# Side-chain replacements in a minibinder against a bacterial DUF1257 protein

The starting design was a 66-residue minibinder that laid one strand and one helix against its target, a bacterial DUF1257 domain-containing protein. All structures and binding changes described here were computed, not measured.

Target sequence: MSHFTSVETKIKNVNLLKRVLKELGYEFTEAEEGQKVQVKGYQGQKTEADMVIHASKTYDIGVRVTEKGVQFISDWWGVETTRGVSEEEFINSITQRYAYHTVKDAVSAKGYTVQEEEVDEHETIKIKVKGYS

Starting design: SAEELAKELVKLDPNIYVVVINAEKVSGPKPENRKKAEEEAEKLIEELKKSGEPNSPFMFVFIPKQ

Computed backbone of the complex, before any changes:
């Protein structure tokens, strides 16, 4: 049994995910078409993914693209120990930032304006949308 | 419409909730988020009425970190 566990998400836009990863300070490598990349885990254990996020020198976070959304697969203890980011922290940051950009794109596509953005003490992003009337 | 946009936005992520000011309505899939949003909408509507501001936003989108 490996120390790899997976987390399912509804993220389907891989290009937006890559933008979010860069914004949060992650480096990553995508597999060439039709191939896989290796994801490093505990004591040299490895698995395969469509993209690998280089969380630390010794541990990676893998991205598997599925029809239902991307899955993040990793040895989360190793990532937390070496990068300082728990599974929960990683997933929550990624999904929040992804949702933020998706919302802004949807608002703009309808011709509305994002007027203000702020983040409260609970890290909730609040977006003020102004309509045309 | 604002209500159509709100329905689209709440489908993007289960934790998103939306306050539509002109309809005094809150949308969101999680009941606990709807309750929070209703409380925030009451405060926001009260502040808008009190201030007399010409600024008339029609929607607030909340994206919590879960």

The binder's third strand paired with the target's last strand, with backbone hydrogen bonds from Phe58 and Met59 to target Val129, Val61 to target Ile127, and Ile63 to target Ile125. Val61 and Ile63 also rested on a target helix around Val103, as did Leu9 and Leu12 of the binder's first helix. At one end of the site, binder Leu5 lay against target Tyr112. At the other, binder Lys65 made a salt bridge with target Glu123.

## Trial 1

Bearing Ala2Leu/Phe58Tyr, the binder was predicted to bind much more strongly, and it became the running best. On the first helix, Ala2 had only grazed target Tyr112, whereas leucine packed against it and target Gly131 and made a backbone hydrogen bond to Tyr112. Tyr58 lay against target Lys128 and Lys130, without the earlier bond to Val129. Extra burial at this end may have helped, but neither replacement was tested alone.

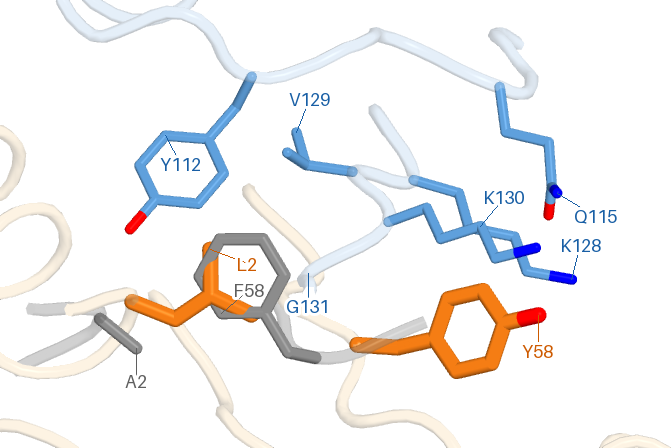
Phe58Tyr and Ala2Leu, with old side chains gray, new ones orange, and target residues including Tyr112, Lys128 and Lys130 blue. In every panel, a dashed line is a polar contact in that particular model; the discussion ignores those that don't recur across predictions.

## Trial 2

Leu12Lys/Pro57Phe was evaluated for its effect on binding, and the prediction was unfavorable, so the pair was dropped. Lys12 still touched target Thr102 but brought a charge to a largely nonpolar patch. In the loop before the third strand, Phe57 kept the backbone bond to target Gly131 while losing proline's packing on Gly131 and Tyr132. Either change could have been responsible.

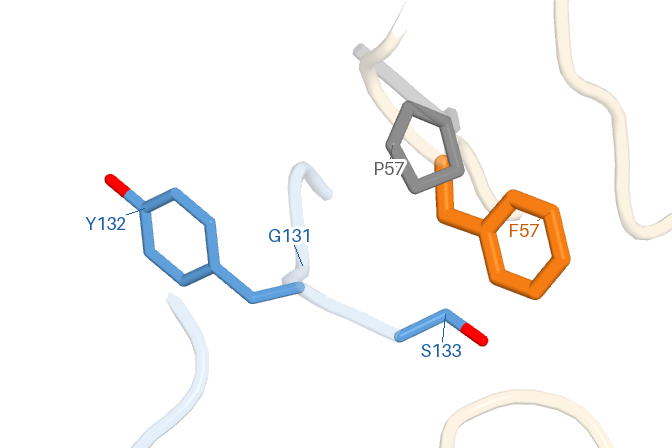
Pro57Phe beside target Gly131, Tyr132 and Ser133.

## Trial 3

For modelled binding, Ser1Leu/Leu9Trp/Tyr58Val/Phe62Gln was severely detrimental and was discarded. The binder could not be placed reliably, so its new contacts are unknown. Leu9 had sat against target Val103, where tryptophan may be too bulky, although the other replacements also altered interface positions.

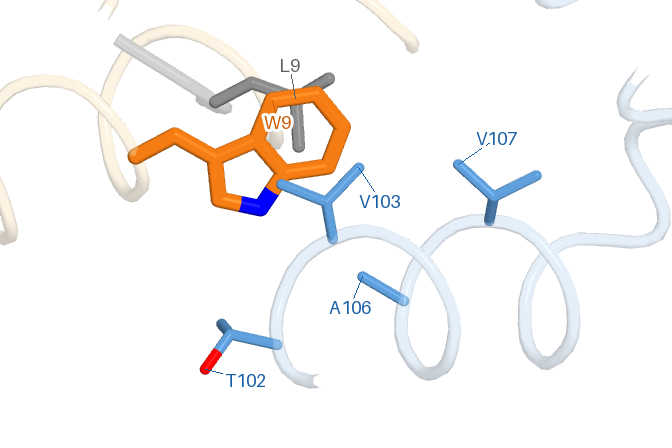
Leu9Trp with target Thr102, Val103, Ala106 and Val107.

## Trial 4

With Glu53Asp/Pro57Phe in place, the variant was predicted to fall far behind the running best. Binder loop residue Glu53 had brushed target Lys128, and the shorter aspartate made no lasting contact. Phe57 packed on target Tyr112, Tyr132 and Ser133 but no longer on Gly131. Both Phe57 variants had now lost ground, suggesting that proline's rigidity suits this loop.

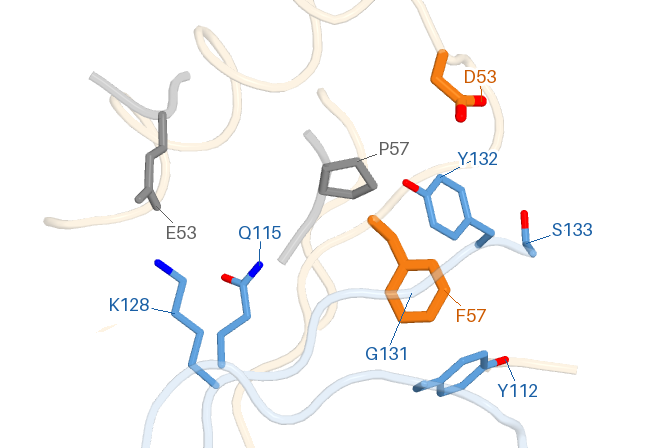
Pro57Phe and Glu53Asp with target Tyr112, Lys128, Gly131, Tyr132 and Ser133.

## Trial 5

Carrying Leu2Val/Leu9Tyr/Asp13Asn/Pro57Glu, the binder was expected to bind far less strongly and was set aside. No dependable model of the complex emerged. A large ring facing target Val103 and the loss of the binder's loop proline are plausible causes, but there were no contacts to confirm either.

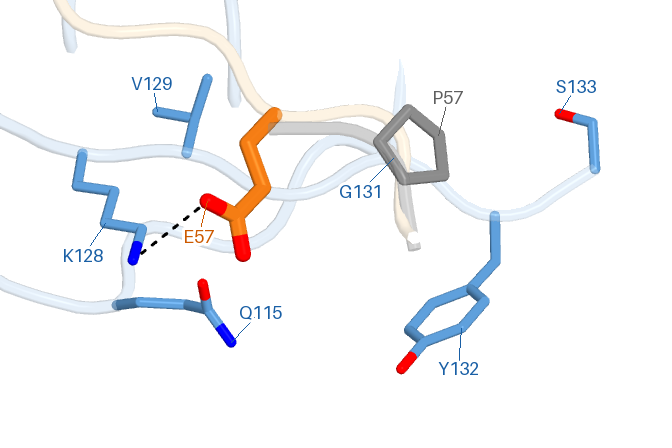
Pro57Glu with target Lys128, Val129, Gly131, Tyr132 and Ser133.

## Trial 6

Ala41Lys was assessed next, and the computed effect was about neutral, leaving the running best unchanged. This position lies on the binder's second helix, and neither side chain engaged the target consistently.

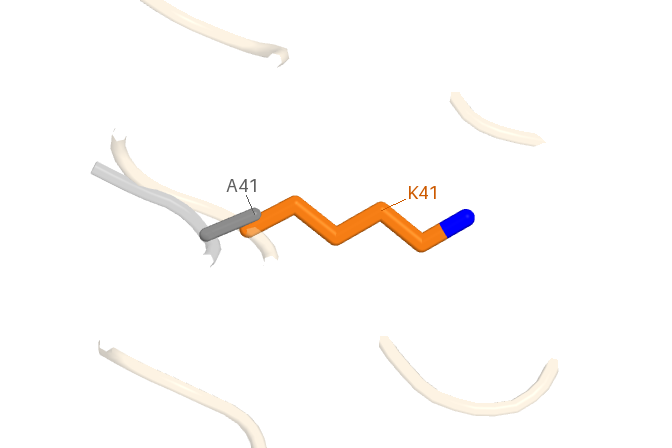
Ala41Lys, with no target residue close enough to be drawn.

## Trial 7

For predicted binding, Leu2Ala/Lys65Leu was strongly detrimental and was not kept. Ala2 retained the backbone bond to target Tyr112 but gave up leucine's packing. In the binder's tail, Leu65 still touched target Asn92, Gln96 and Glu123, yet could form neither the salt bridge to Glu123 nor the hydrogen bond to Ser93. This polar corner probably prefers a charged amine.

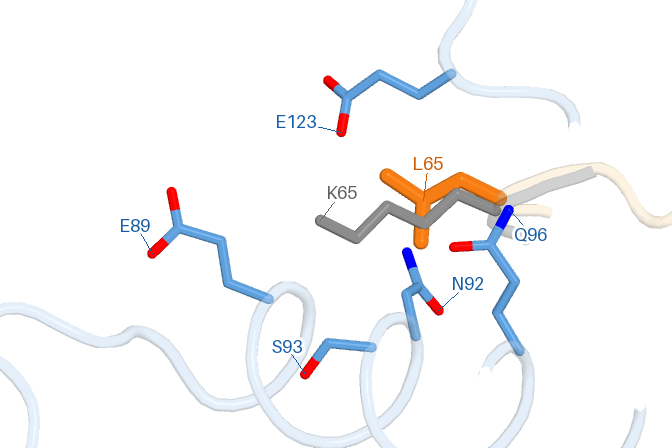
Lys65Leu among target Glu89, Asn92, Ser93, Gln96 and Glu123.

## Trial 8

When Leu2Phe/Leu5Phe/Phe62Tyr/Ile63Met went in, the running best remained by far the better predicted binder. Both new phenylalanines reached more of the target around Tyr112, and Tyr62 kept its predecessor's partners. Met63 packed on target Ile125 and Ile127 in place of Gln96 and Ala99, while binder Met59 lost its packing on target Val129. The larger side chains may have disturbed a close fit.

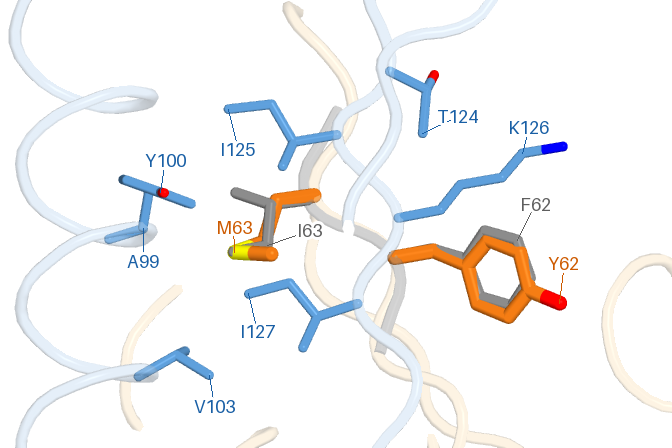
Ile63Met and Phe62Tyr with target Ala99, Tyr100, Val103 and Thr124 through Ile127.

## Trial 9

Bearing Met59Leu, the binder was predicted to bind less strongly, so the running best stood. Leucine preserved both the strand pairing and the packing with target Val129. Elsewhere, binder Leu2 lost its backbone bond to target Tyr112, while Leu5, Leu9 and Asp13 of the binder gained contacts along the target helix. These mixed changes do not readily explain the loss.

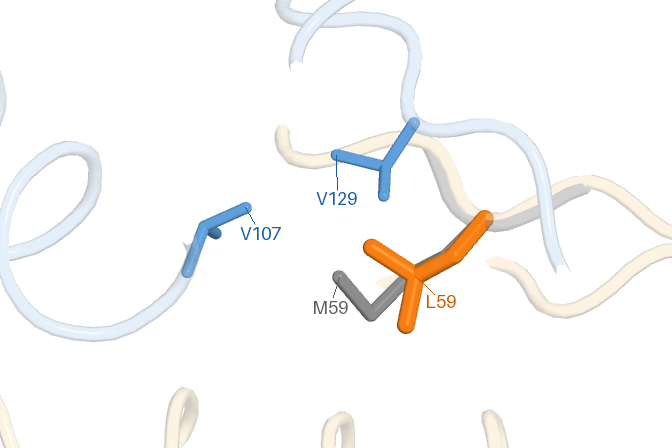
Met59Leu beside target Val107 and Val129.

## Trial 10

Leu2Lys/Tyr58Val was evaluated, and the prediction was very unfavorable, so neither was retained. Lys2 stayed on target Tyr112 but left Gly131, and Val58 lost the ring's contacts with target Lys128 and Lys130. The whole binder shifted, breaking the bond from its Pro57 to target Gly131. An aromatic ring across those lysines may help hold the strand in position.

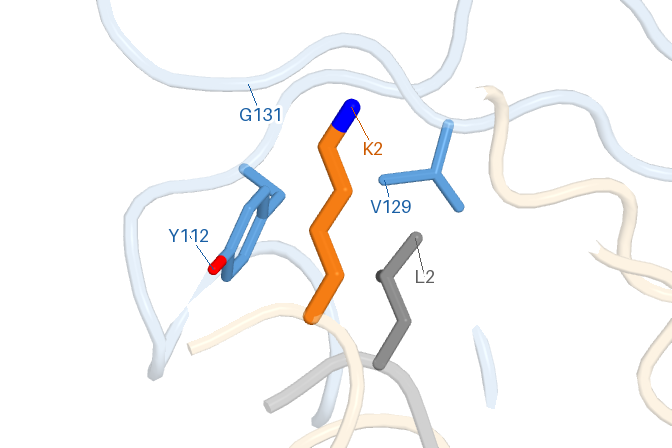
Leu2Lys with target Tyr112, Val129 and Gly131.

## Trial 11

For computed binding, Phe60Trp/Ile63Leu was detrimental and went no further. Phe60 had rested on target Lys128, and tryptophan extended to Glu116, Glu118, Lys126 and Ile127 as well. However, binder Leu63 and Val61 both lacked the earlier packing on target Val103. A broader surface contact perhaps could not offset a looser nonpolar center.

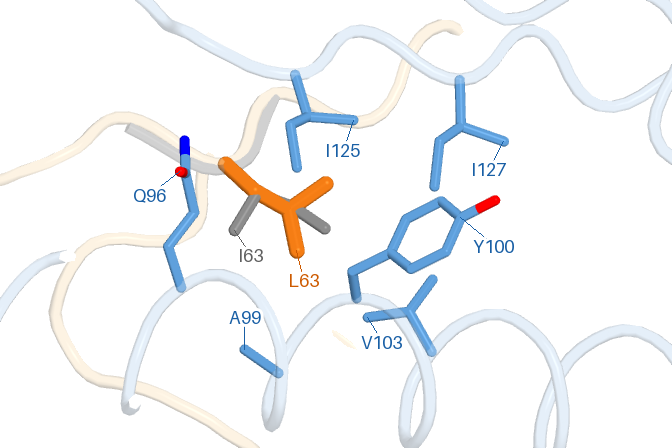
Ile63Leu among target Gln96, Ala99, Tyr100, Val103, Ile125 and Ile127.

## Trial 12

Once Glu24Gly/Ala41Lys/Tyr58Phe/Met59Leu went in, the variant was predicted to outperform the running best and took its place. Gly24 and Lys41 had no stable target partners, Phe58 still covered target Lys128 and Lys130, and Leu59 still paired with target Val129. Binder Leu9 gained target Val107, and binder Asp13 gained target Ala99.

Those same gains had accompanied Met59Leu alone, which fared worse, and Ala41Lys alone had been neutral. The benefit may therefore have come from the other two replacements or from the combination.

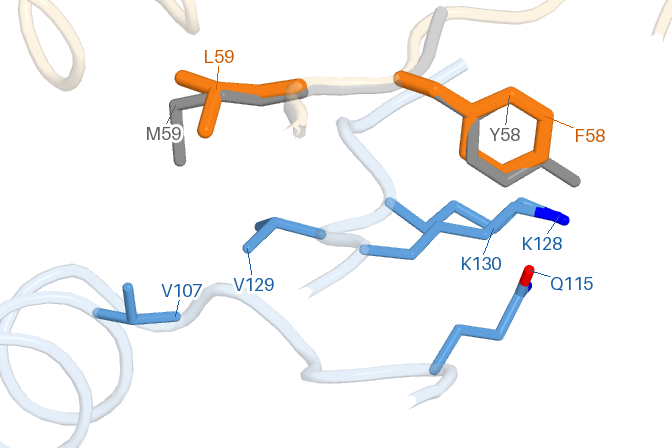
Tyr58Phe and Met59Leu with target Val107, Gln115, Lys128, Val129 and Lys130.

## Trial 13

With Ala23Thr, the binder was predicted to bind more strongly, and this became the running best. Neither residue at this loop position held a contact with the target. Binder Val61 gained packing on target Ile127, so an indirect adjustment is possible, but the contacts offer no direct explanation.

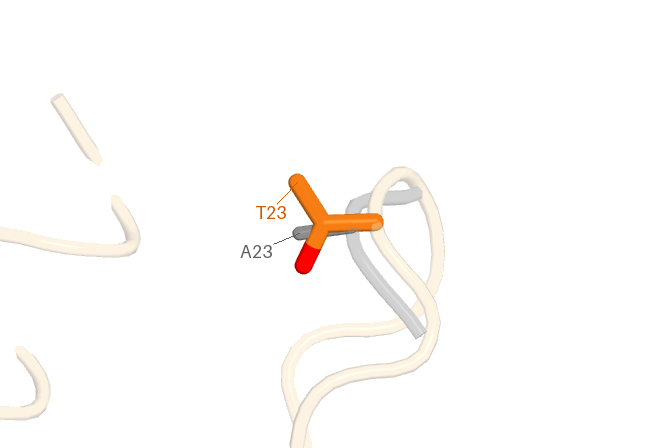
Ala23Thr, with no target residue near enough to appear.

## Trial 14

Leu12Gln was tested, and the computed verdict was unfavorable, so leucine stayed. It had packed on target Thr102 and Val103, whereas glutamine only skimmed Thr102. Binder Leu9 and Asp13 also lost their recently gained contacts. Together with the earlier lysine variant, this suggests that the end of the first helix needs a nonpolar side chain.

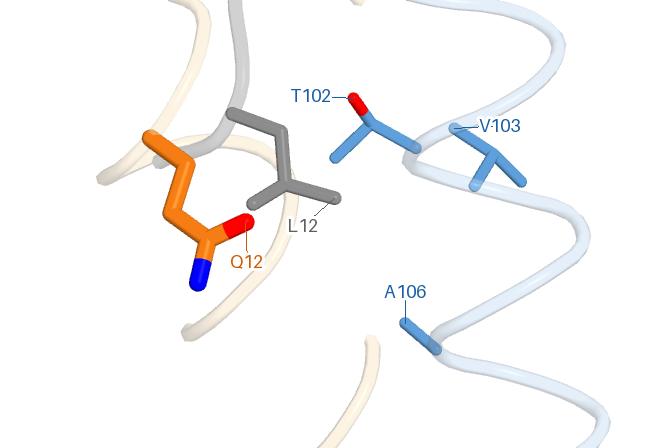
Leu12Gln beside target Thr102, Val103 and Ala106.

## Trial 15

For predicted binding, Asp13Leu/Asn33Asp was detrimental and was dropped. Leu13 added target Tyr98 and Thr102 to the existing contact with Ala99, while position 33 on the binder's second helix remained unengaged. Binder Leu9, Leu12 and Val61 lost packing on target Val107, Val103 and Ile127, respectively. The gain at the rim may have come at the center's expense.

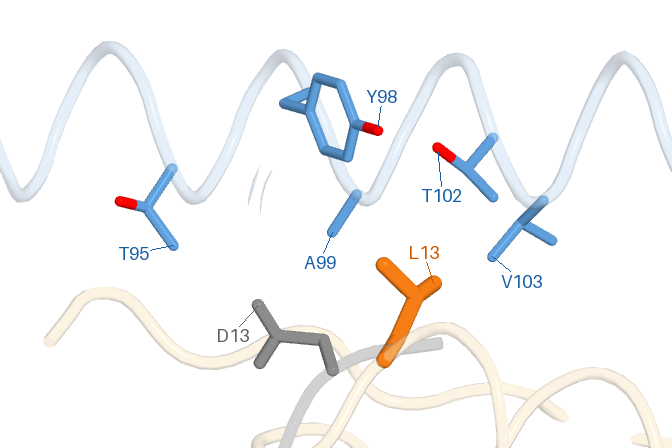
Asp13Leu with target Thr95, Tyr98, Ala99, Thr102 and Val103.

## Trial 16

With Phe62Ser in place, the running best was roughly matched in predicted binding, though not replaced. The ring had lain on target Thr124 and Lys126. Serine left Thr124 but hydrogen-bonded to Lys126, which also gained a salt bridge from binder Glu40. Polar contacts apparently made up for the lost packing.

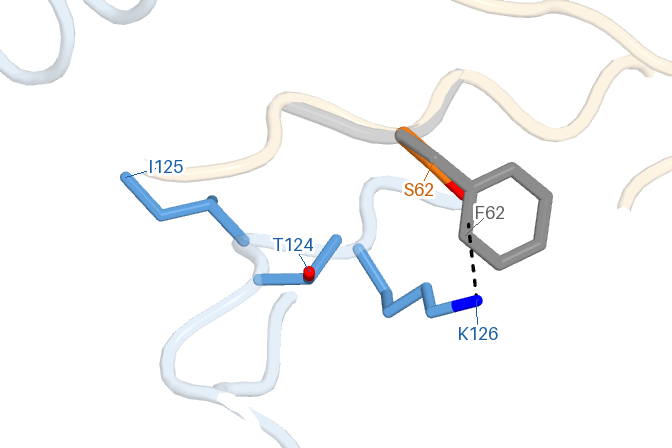
Phe62Ser beside target Thr124, Ile125 and Lys126.

## Trial 17

Bearing Leu5Tyr/Leu59Tyr/Val61Leu/Ile63Val, the binder was expected to bind much less strongly and was discarded. The strand's backbone bonds survived, with Tyr59 reaching target Tyr112 and Leu61 reaching target Val129. However, Tyr5 lost target Val107, and both the shorter Val63 and binder Leu9 lost target Val103. The added bulk may have held the two helices apart.

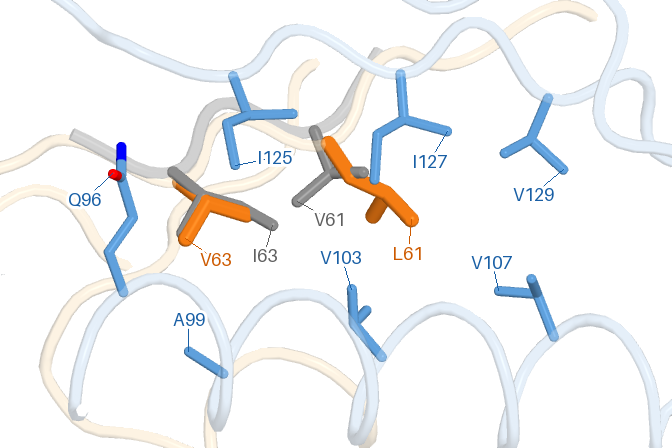
Ile63Val and Val61Leu with target Gln96, Ala99, Val103, Ile127 and Val129.

## Trial 18

Leu2Ala/Asn22Pro/Gly28Ala/Ile45Lys was evaluated, and the prediction was about neutral, so the running best was kept. Ala2 made only glancing contact with target Tyr112, and the other three positions had no steady partners before or after. Unless those replacements compensated, Leu2 was dispensable here, which points toward Lys65Leu as the larger cost in trial 7.

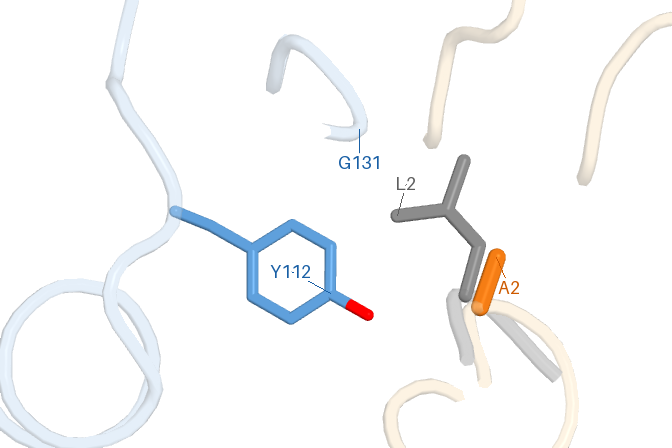
Leu2Ala beside target Tyr112 and Gly131.

## The best design and what the target wants

The best design overall came from trial 13. It differed from the start by Ala2Leu/Ala23Thr/Glu24Gly/Ala41Lys/Met59Leu and was predicted to bind far more strongly, through a confidently modelled interface.

Final design: SLEELAKELVKLDPNIYVVVINTGKVSGPKPENRKKAEEEKEKLIEELKKSGEPNSPFLFVFIPKQ

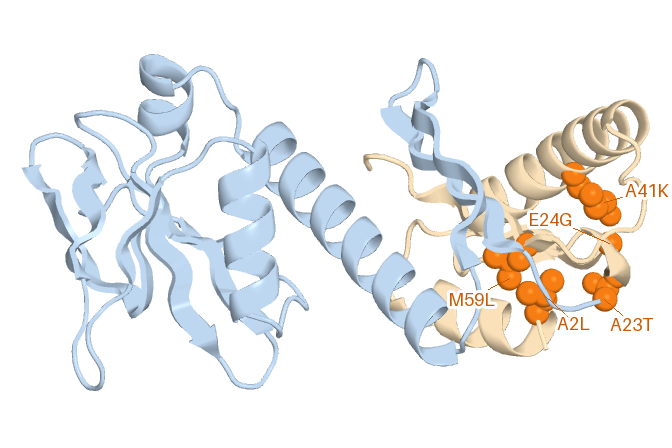
The final complex, with the target pale blue, the binder pale orange, and side chains that differ from the start as orange spheres.

The predictions favor a binder strand paired along target Ile125 to Gly131, with medium-sized aliphatic side chains covering target Val103, Val107 and their neighbors. Binder Leu5, Leu9, Leu12, Leu59, Val61 and Ile63 supplied these, although methionine beat leucine at 59 in the only direct comparison. They also appear to favor proline at binder position 57, an aromatic ring at 58 across target Lys128 and Lys130, and lysine at 65 between target Glu89 and Glu123. That evidence comes from combined replacements.

Binder position 62 tolerated serine, and position 2 tolerated alanine in one setting. The changes to avoid are polar side chains at binder position 12, aromatic bulk at 5 or 9, reshaping Ile63, and removing the charge at 65. Variants that reached more target surface while loosening the nonpolar center were predicted to bind less well.